The target is an excisionase family DNA binding protein from Promicromonosporaceae.

Target sequence: MVTTVEASKADANDLVVLDHALEQLPADSPVRALLANLHGSLASGKSATLVEQDAQLSPNQAADLIGVSRPFLLSFMKSGALSFTMVGTHKRIALPDLLEFNERRLAAGKLVAEAAASAASRERATVEAGAPISDEALSELDDL

Starting binder: HPELYPLENASEEDLEAFHEALQEFLEESDLSPEERELFQGAAYFLLGLNTPEEIENRDPYLEAFLEMMRAAGAPPEQVEKIERAFQALFQ

The predicted pose of the binder on its target:
């Protein structure tokens, strides 16, 4: 089951009632932790989606959940980067596999963005400091 | 204006060409398992750009990826093949 709550549709009374429910749950309850995360997301103006851990997603549901196009998702299923099973003629993606795939994508994306920012900084430093040390000079030092 | 989903209209053939070019690079390069996962994830990131900021930075992100390929020893023709295959997805 996949359920979405738009932040604009969570009224103030909903948040008050949810806060009272949190107070009644034990501090170490996993249900309390889940509801506290929901409350925090809605209170900060973020929409929230609840997905069951054993959910089997269609390609459309999976693409919507991680915010990518359907052709993107299908291409990675075809390449083997995103595991799926067949139920009859229908493709199904397990939620844990989708989340692991998306975490790899986003983690690598941070490194690409950092590299792009570094290139801009090196270009600025090159103008200010003159020519950078060449890779060839560094290689000759290693050969010694 | 509605280019927030840049692969919405990408052909399956163009996506396959990109994946084949990526696989060729990964197989022909002397990459550690960690480097291979990094390049795979970075390619997934580039194909999955989905915020206005990410889409605005598509060209710098592509160039960073290409420079990472060059640093890993990719020959110029492999780098050009990836660049052209990626750009074809957004035509």
């Amino acid at each position: 089951m996949v359920t979405t709550v738009e932040a604009s549709k969570a009224d103030a009374n909903d948040l008050v009632v949810l806060d009272h429910a949190l107070e009644q749950l034990p501090a170490d309850s996993p249900v309390r932790a889940l509801l506290a995360n929901l409350h925090g997301s809605l209170a900060s103006g973020k929409s929230a989606t609840l997905v069951e851990q054993d959910a089997q997603l269609s390609p459309n549901q999976a693409a919507d959940l991680i915010g990518v196009s359907r052709p993107f998702l299908l291409s990675f299923m075809k390449s083997g980067a995103l595991s799926f099973t067949m139920v009859g003629t229908h493709k199904r993606i397990a939620l844990p596999d989708l989340l692991e795939f998306n975490e790899r994508r986003l983690a690598a994306g941070k490194l690409v963005a950092e590299a792009a920012a570094s290139a801009a900084s090196r270009e600025r430093a090159t103008v200010e400091a003159g020519a950078p040390i060449s890779d060839e000079a560094l290689s000759e030092l290693d050969d010694l | 204006h509605p280019e927030l989903y840049p692969l919405e209209n990408a052909s399956e053939e163009d996506l396959e060409a990109f994946h084949e070019a990526l696989q060729e690079f990964l197989e022909e390069s002397d990459l550690s398992p960690e480097e291979r996962e990094l390049f795979q994830g970075a390619a997934y990131f580039l194909l999955g750009l989905n915020t206005p900021e990410e889409i605005e930075n598509r060209d710098p992100y592509l160039e960073a990826f290409l420079e990472m390929m060059r640093a890993a020893g990719a020959p110029p023709e492999q780098v050009e093949k990836i660049e052209r295959a990626f750009q074809a997805l957004f035509q």

The structures and outcomes here are all computed predictions, with no affinity measurements behind them.

The first variant carries E37S and ranks about level with the starting binder, which stays as the working design. Glu37, in the binder's second helix, only grazes the target's Arg104, and serine does the same. An acid beside an arginine looks useful, but this one seems to contribute little here.

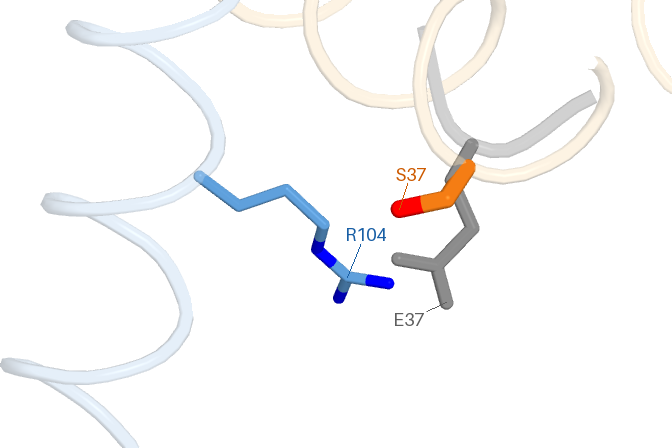
E37S beside the target's Arg104, with the old side chain in gray, the new one in orange and target residues in blue. Only one of the repeated predictions is pictured each time, with dashes for its possible hydrogen bonds; the description keeps to bonds found in a majority of the models.

H19L is expected to hurt. In the binder's first helix, His19 hydrogen bonds to the target's Ser75 and rests against Ser75, Phe76 and Ser79. Leucine has no polar side-chain atoms and merely brushes Ser75. Elsewhere, the binder's Leu15 loses Ser75, Leu47 loses Phe76, and Gly48 gives up its backbone hydrogen bond to the target's Arg105. The histidine probably helps seat the surrounding interface.

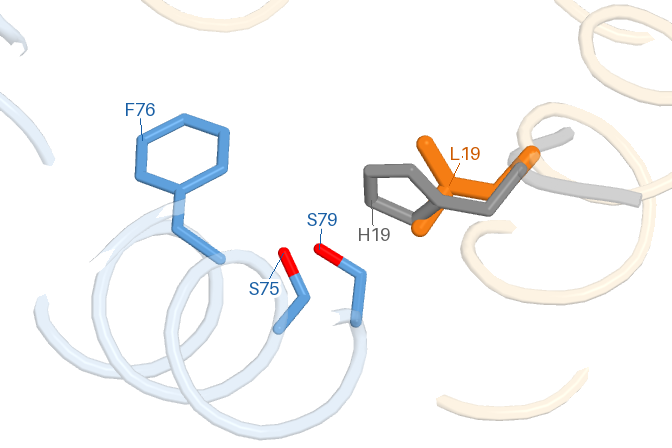
H19L with the target's Ser75, Phe76 and Ser79.

With L7V and F45M together, the variant ranks far lower. The binder's Leu7, in a loop, lies at the fringe of the target's Ser69, Pro71 and Phe72, while Phe45 in the second helix covers the target's Arg105, Gly109 and Val112. The variant cannot be placed reliably, so its contacts are unknown. Trading a flat ring for a flexible chain is a plausible cause, but the two edits cannot be separated.

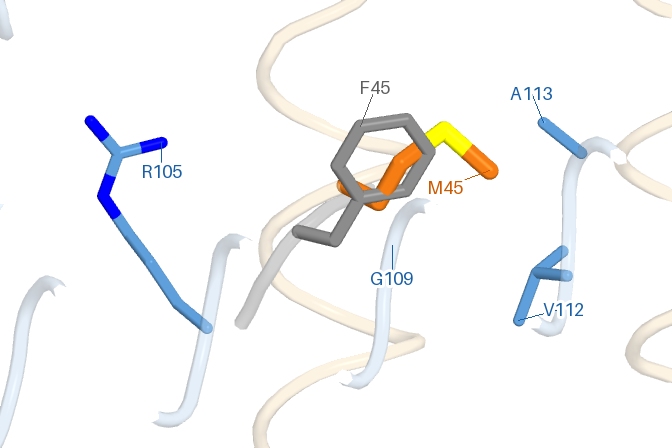
F45M near the target's Arg105, Gly109, Val112 and Ala113.

The pair E12F and M68L ranks lower. Glu12 in the binder's first helix has no consistent partner, whereas phenylalanine reaches the target's Leu74, Ser75 and Lys78. In the third helix, Met68 lightly touches the target's Val112, and leucine lets go. The added contact does not yield a better design, perhaps because an acid is removed near Lys78 or because the methionine matters.

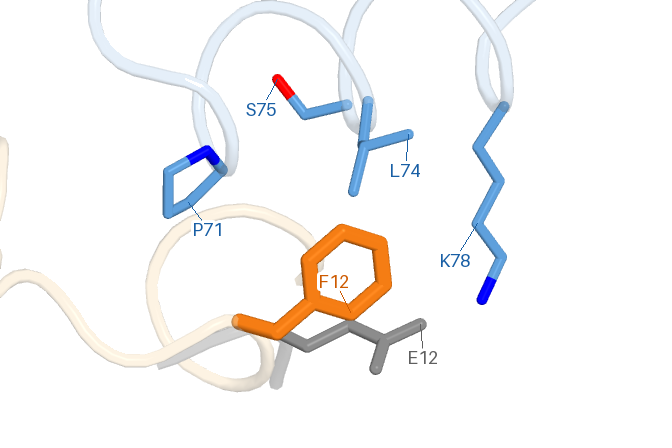
E12F alongside the target's Pro71, Leu74, Ser75 and Lys78.

Combining L7T with A42Y is expected to hurt badly. Threonine makes the binder's loop position 7 smaller and more polar. Ala42, in the second helix, just reaches the target's Ala108 and Val112, and tyrosine may be too large for that gap. No dependable binding arrangement emerges, and either edit could be responsible.

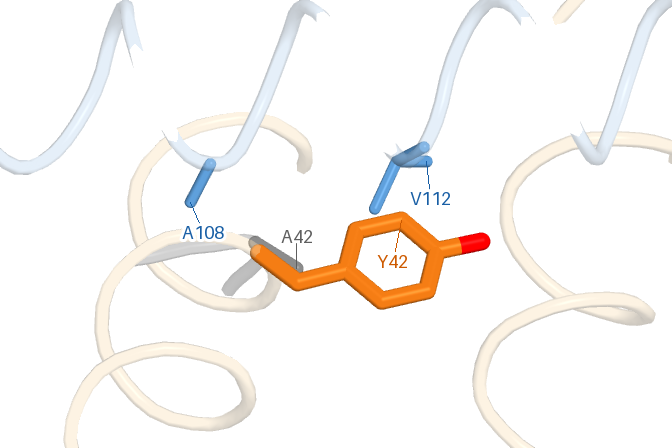
A42Y facing the target's Ala108 and Val112.

L38H alone ranks much lower. Leu38 in the binder's second helix sits against the target's Ala108 and Leu111, a nonpolar patch well suited to leucine. With histidine, the model no longer settles on a trustworthy complex. A polar ring is presumably a poor match for that surface.

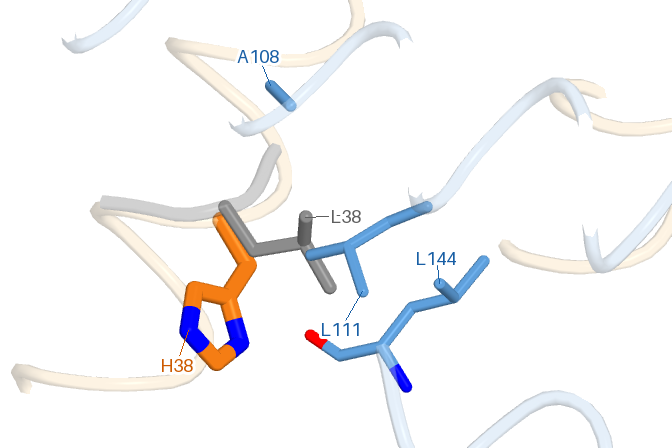
L38H with the target's Ala108, Leu111 and Leu144.

A variant with G48M and P60V ranks lower. Gly48, in the loop after the binder's second helix, hydrogen bonds through its backbone to the target's Arg105. Methionine instead spreads across the target's Val68, Phe72, Phe76, Phe101 and Arg105, and valine meets the target's Ala116 more fully than Pro60 does from the third helix. However, the backbone bond disappears, the binder's Tyr44 loses Arg105, and its Asn50 stops resting against the target's Gly67. The extra bulk may displace a loop that already fits.

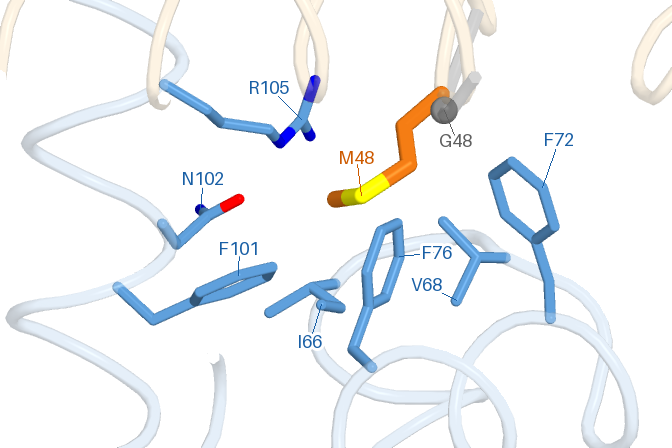
G48M among the target's Val68, Phe72, Phe76, Phe101 and Arg105.

L38R is expected to hurt. Where the binder's leucine covers the target's Ala108 and Leu111, arginine only skims Ala108, and the bond from the binder's Gly48 to Arg105 is lost. Taken with L38H, this suggests that the patch prefers a nonpolar partner.

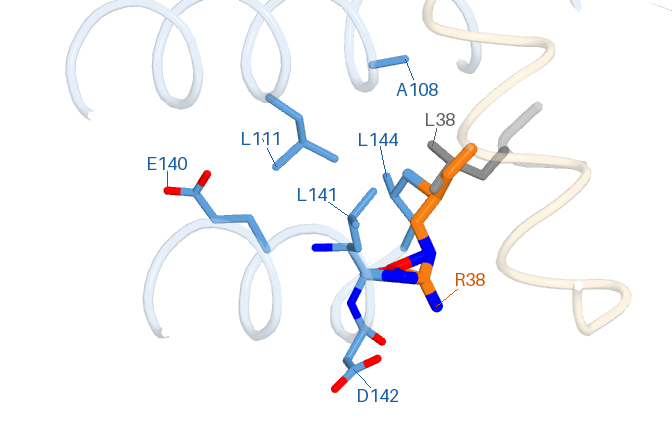
L38R with the target's Ala108, Leu111, Glu140, Asp142 and Leu144.

Next comes F45Y, which ranks lower. Although it adds only a hydroxyl, the ring leaves the target's Arg105 and Val112 for Leu106, keeping Gly109. The binder's Glu37 gains a salt bridge to the target's Arg104, but Gly48 loses its bond to Arg105 and Asn50 its close fit against Gly67. The hydroxyl seems to force a shift that costs more than the salt bridge returns.

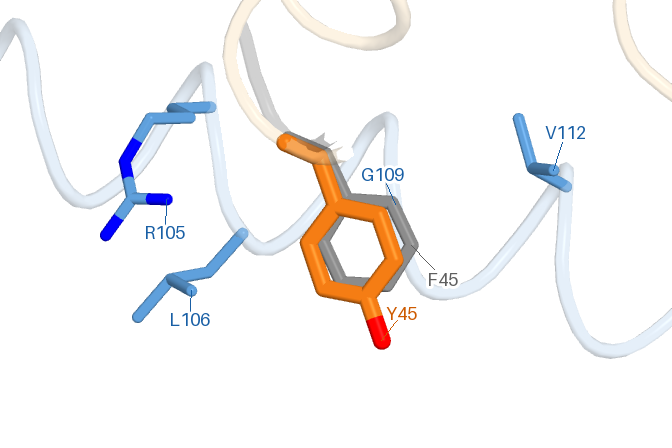
F45Y against the target's Arg105, Leu106, Gly109 and Val112.

E12K plus G41A ranks below the working design. Lysine at binder position 12 brushes the target's Lys78, bringing like charges together. Gly41 in the second helix lies close to the target's Arg104, Arg105 and Ala108, and alanine presses on Arg104. The Glu37 salt bridge appears again, while the binder's Phe45 slips off Val112, Gly48 loses its hydrogen bond and Asn50 loosens from Gly67. Repulsion, crowding by the new methyl, or both could explain the drop.

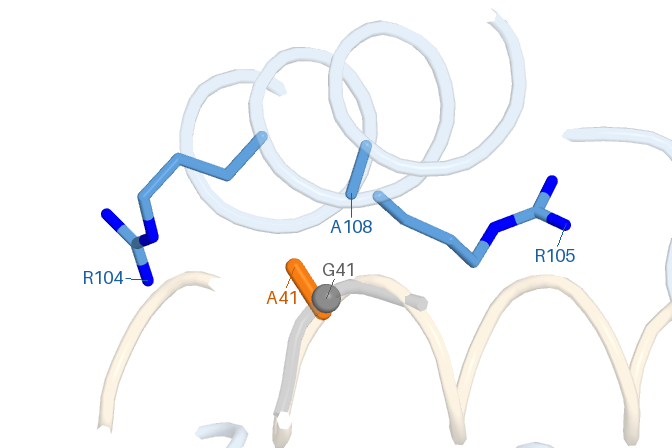
G41A next to the target's Arg104, Arg105 and Ala108.

Making L15S and G48Q together sends the ranking far lower. Leu15 in the binder's first helix lies against the target's Pro71 and Ser75, and serine removes most of that nonpolar side chain. Glutamine adds bulk at the loop glycine that bonds to Arg105. The resulting complex is too uncertain to read, so the blame cannot be divided.

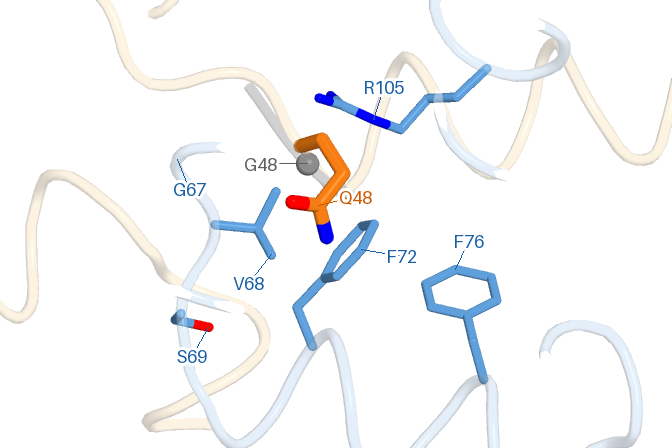
G48Q, laid onto the earlier design's pose, near the target's Gly67, Val68, Phe72, Phe76 and Arg105.

Y44N leaves the ranking essentially unchanged and is not kept. Tyr44 in the binder's second helix contacts the target's Phe76, Ala81, Phe101 and Arg105. Asparagine retains all but Ala81, and the binder's Glu37 pairs with Arg104. The large ring appears dispensable, even among aromatic neighbors.

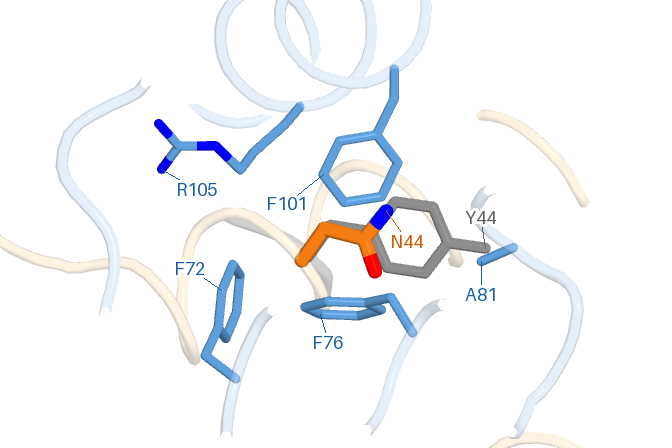
Y44N surrounded by the target's Phe72, Phe76, Ala81, Phe101 and Arg105.

Together, E8R and N50H are expected to hurt. The binder's Glu8, in a loop, grazes the target's Ser69 and Pro71, while arginine finds no lasting partner. Histidine keeps loop residue Asn50's hydrogen bond to the target's Gly67 backbone but loses the snug contact around it, and the bond from Gly48 to Arg105 goes too. Asparagine may fit this loop better, though E8R could also contribute.

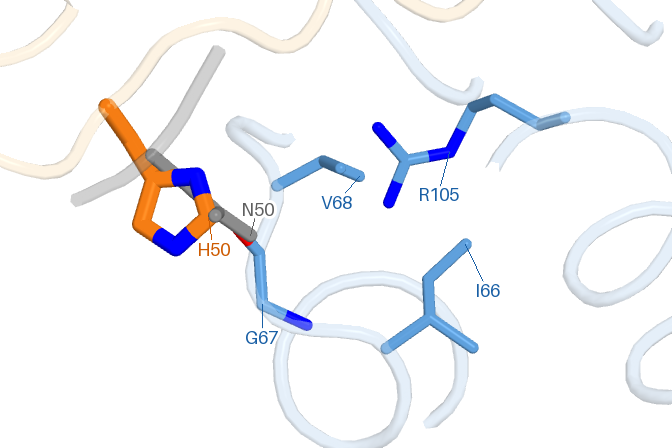
N50H near the target's Ile66, Gly67, Val68 and Arg105.

The variant with E16D and E35K ranks higher and becomes the working design. In the binder's first helix, Asp16 keeps the salt bridge that Glu16 makes with the target's Lys78. Position 35, in the second helix, has no regular target contact as either glutamate or lysine. The contacts do not explain the gain. A shorter acid might hold the bridge more rigidly, or the charge reversal might act indirectly.

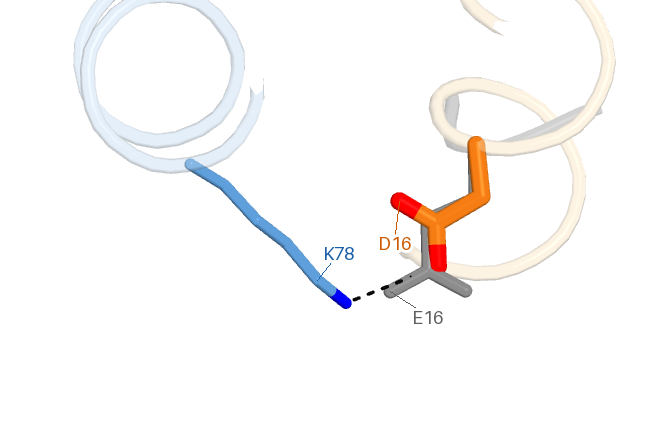
E16D with the target's Lys78.

On that background, G41V with A42Y ranks far lower, and no credible binding mode is found. Both edits enlarge small binder residues that face the target helix bearing Arg104, Arg105, Ala108 and Val112. Neither is tested alone, but every variant that enlarges either position ranks lower, which suggests that the helices need to approach closely.

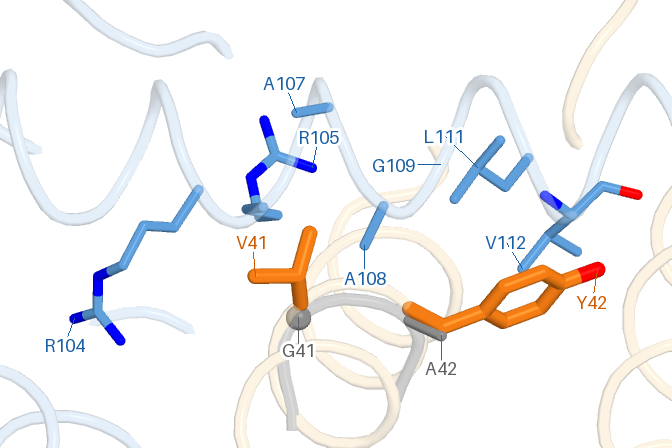
G41V and A42Y, laid onto the earlier design's pose, along the target's Arg104, Arg105, Ala108, Leu111 and Val112.

Y44A is expected to help a great deal, and it joins E16D and E35K in the working design. Alanine still meets the target's Phe76, Phe101 and Arg105, giving up only Ala81. Tyrosine may be bulkier than the site needs, while a methyl suits the nonpolar rings and favors a helix. Asparagine, tried on the earlier background, is also smaller, but its polarity and weaker helix preference could cancel that benefit.

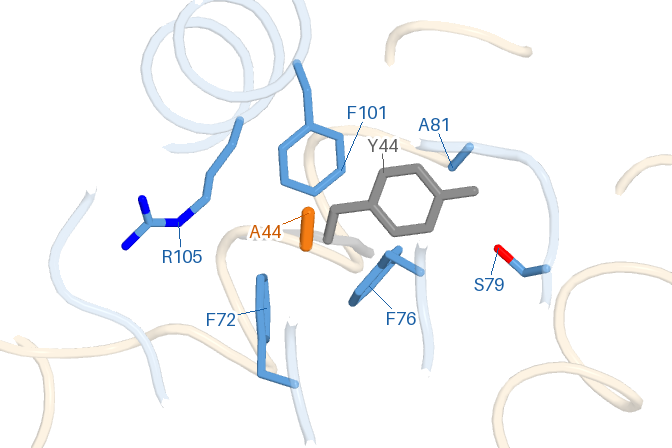
Y44A among the target's Phe72, Phe76, Ser79, Ala81, Phe101 and Arg105.

F45T ranks far below this working design. The binder's Phe45 here lies over the target's Gly109 and Val112. Threonine stays against Gly109 and hydrogen bonds to the backbone of Arg105 and Gly109, but loses Val112. The binder's Pro60 gains contact with Ala116, while Gly48 loses its bond to Arg105 and Asn50 loosens from Gly67. The new hydrogen bonds apparently cannot replace a ring covering the flat spot that a glycine leaves on the target helix.

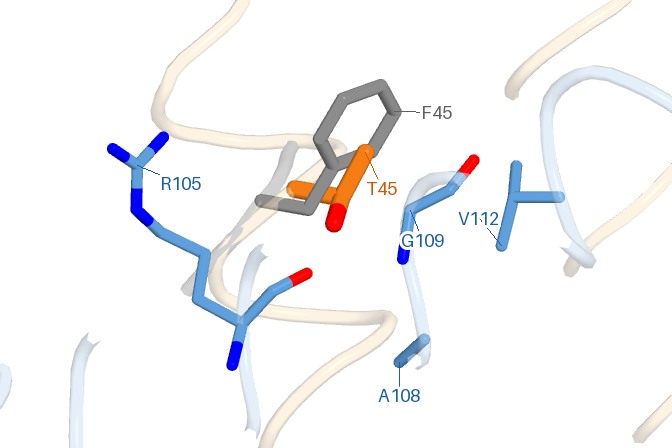
F45T beside the target's Arg105, Ala108, Gly109 and Val112.

The best design overall carries E16D, E35K and Y44A. It ranks far higher than the starting binder, and its interface is predicted with confidence.

Final binder: HPELYPLENASEEDLDAFHEALQEFLEESDLSPEKRELFQGAAAFLLGLNTPEEIENRDPYLEAFLEMMRAAGAPPEQVEKIERAFQALFQ

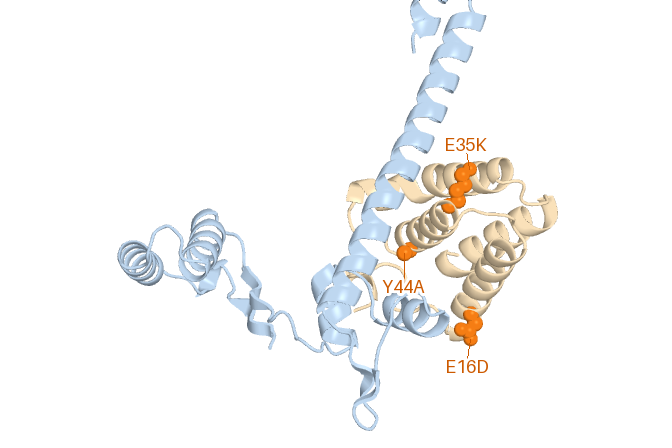
The whole final complex, with the target in pale blue, the binder in pale orange and the side chains changed from the start as orange spheres.

The predictions favor a binder whose second helix fits closely against the target. That means leucine at 38 for the target's Ala108 and Leu111, phenylalanine at 45 over Gly109 and Val112, and alanine at 44 against Phe76, Phe101 and Arg105. Positions 41 and 42 are probably best kept small. The binder's Leu47 meets Phe72 and Phe76, and the following loop favors Gly48 bonded to Arg105 and Asn50 bonded to the Gly67 backbone, although both are only edited in pairs.

In the binder's first helix, the predictions favor His19 for its hydrogen bond to the target's Ser75, with Leu15 against Pro71 and Ser75. Acids suit Lys78, which pairs with both Glu12 and Asp16 in the final model. That model also has the binder's Glu37 paired with Arg104, Tyr5 along Gly67 to Ser69, and Tyr61 and Ala64 covering the stretch from Val112 to Ala116. Those last aromatic and alanine contacts are not tested by any edit.

The changes to avoid are polar or charged residues at binder position 38, replacements for His19 or Phe45, and added bulk at 41, 42 or 48. New contacts count for little in these predictions when they come with the loss of the loop's hold on the target's Arg105 and Gly67.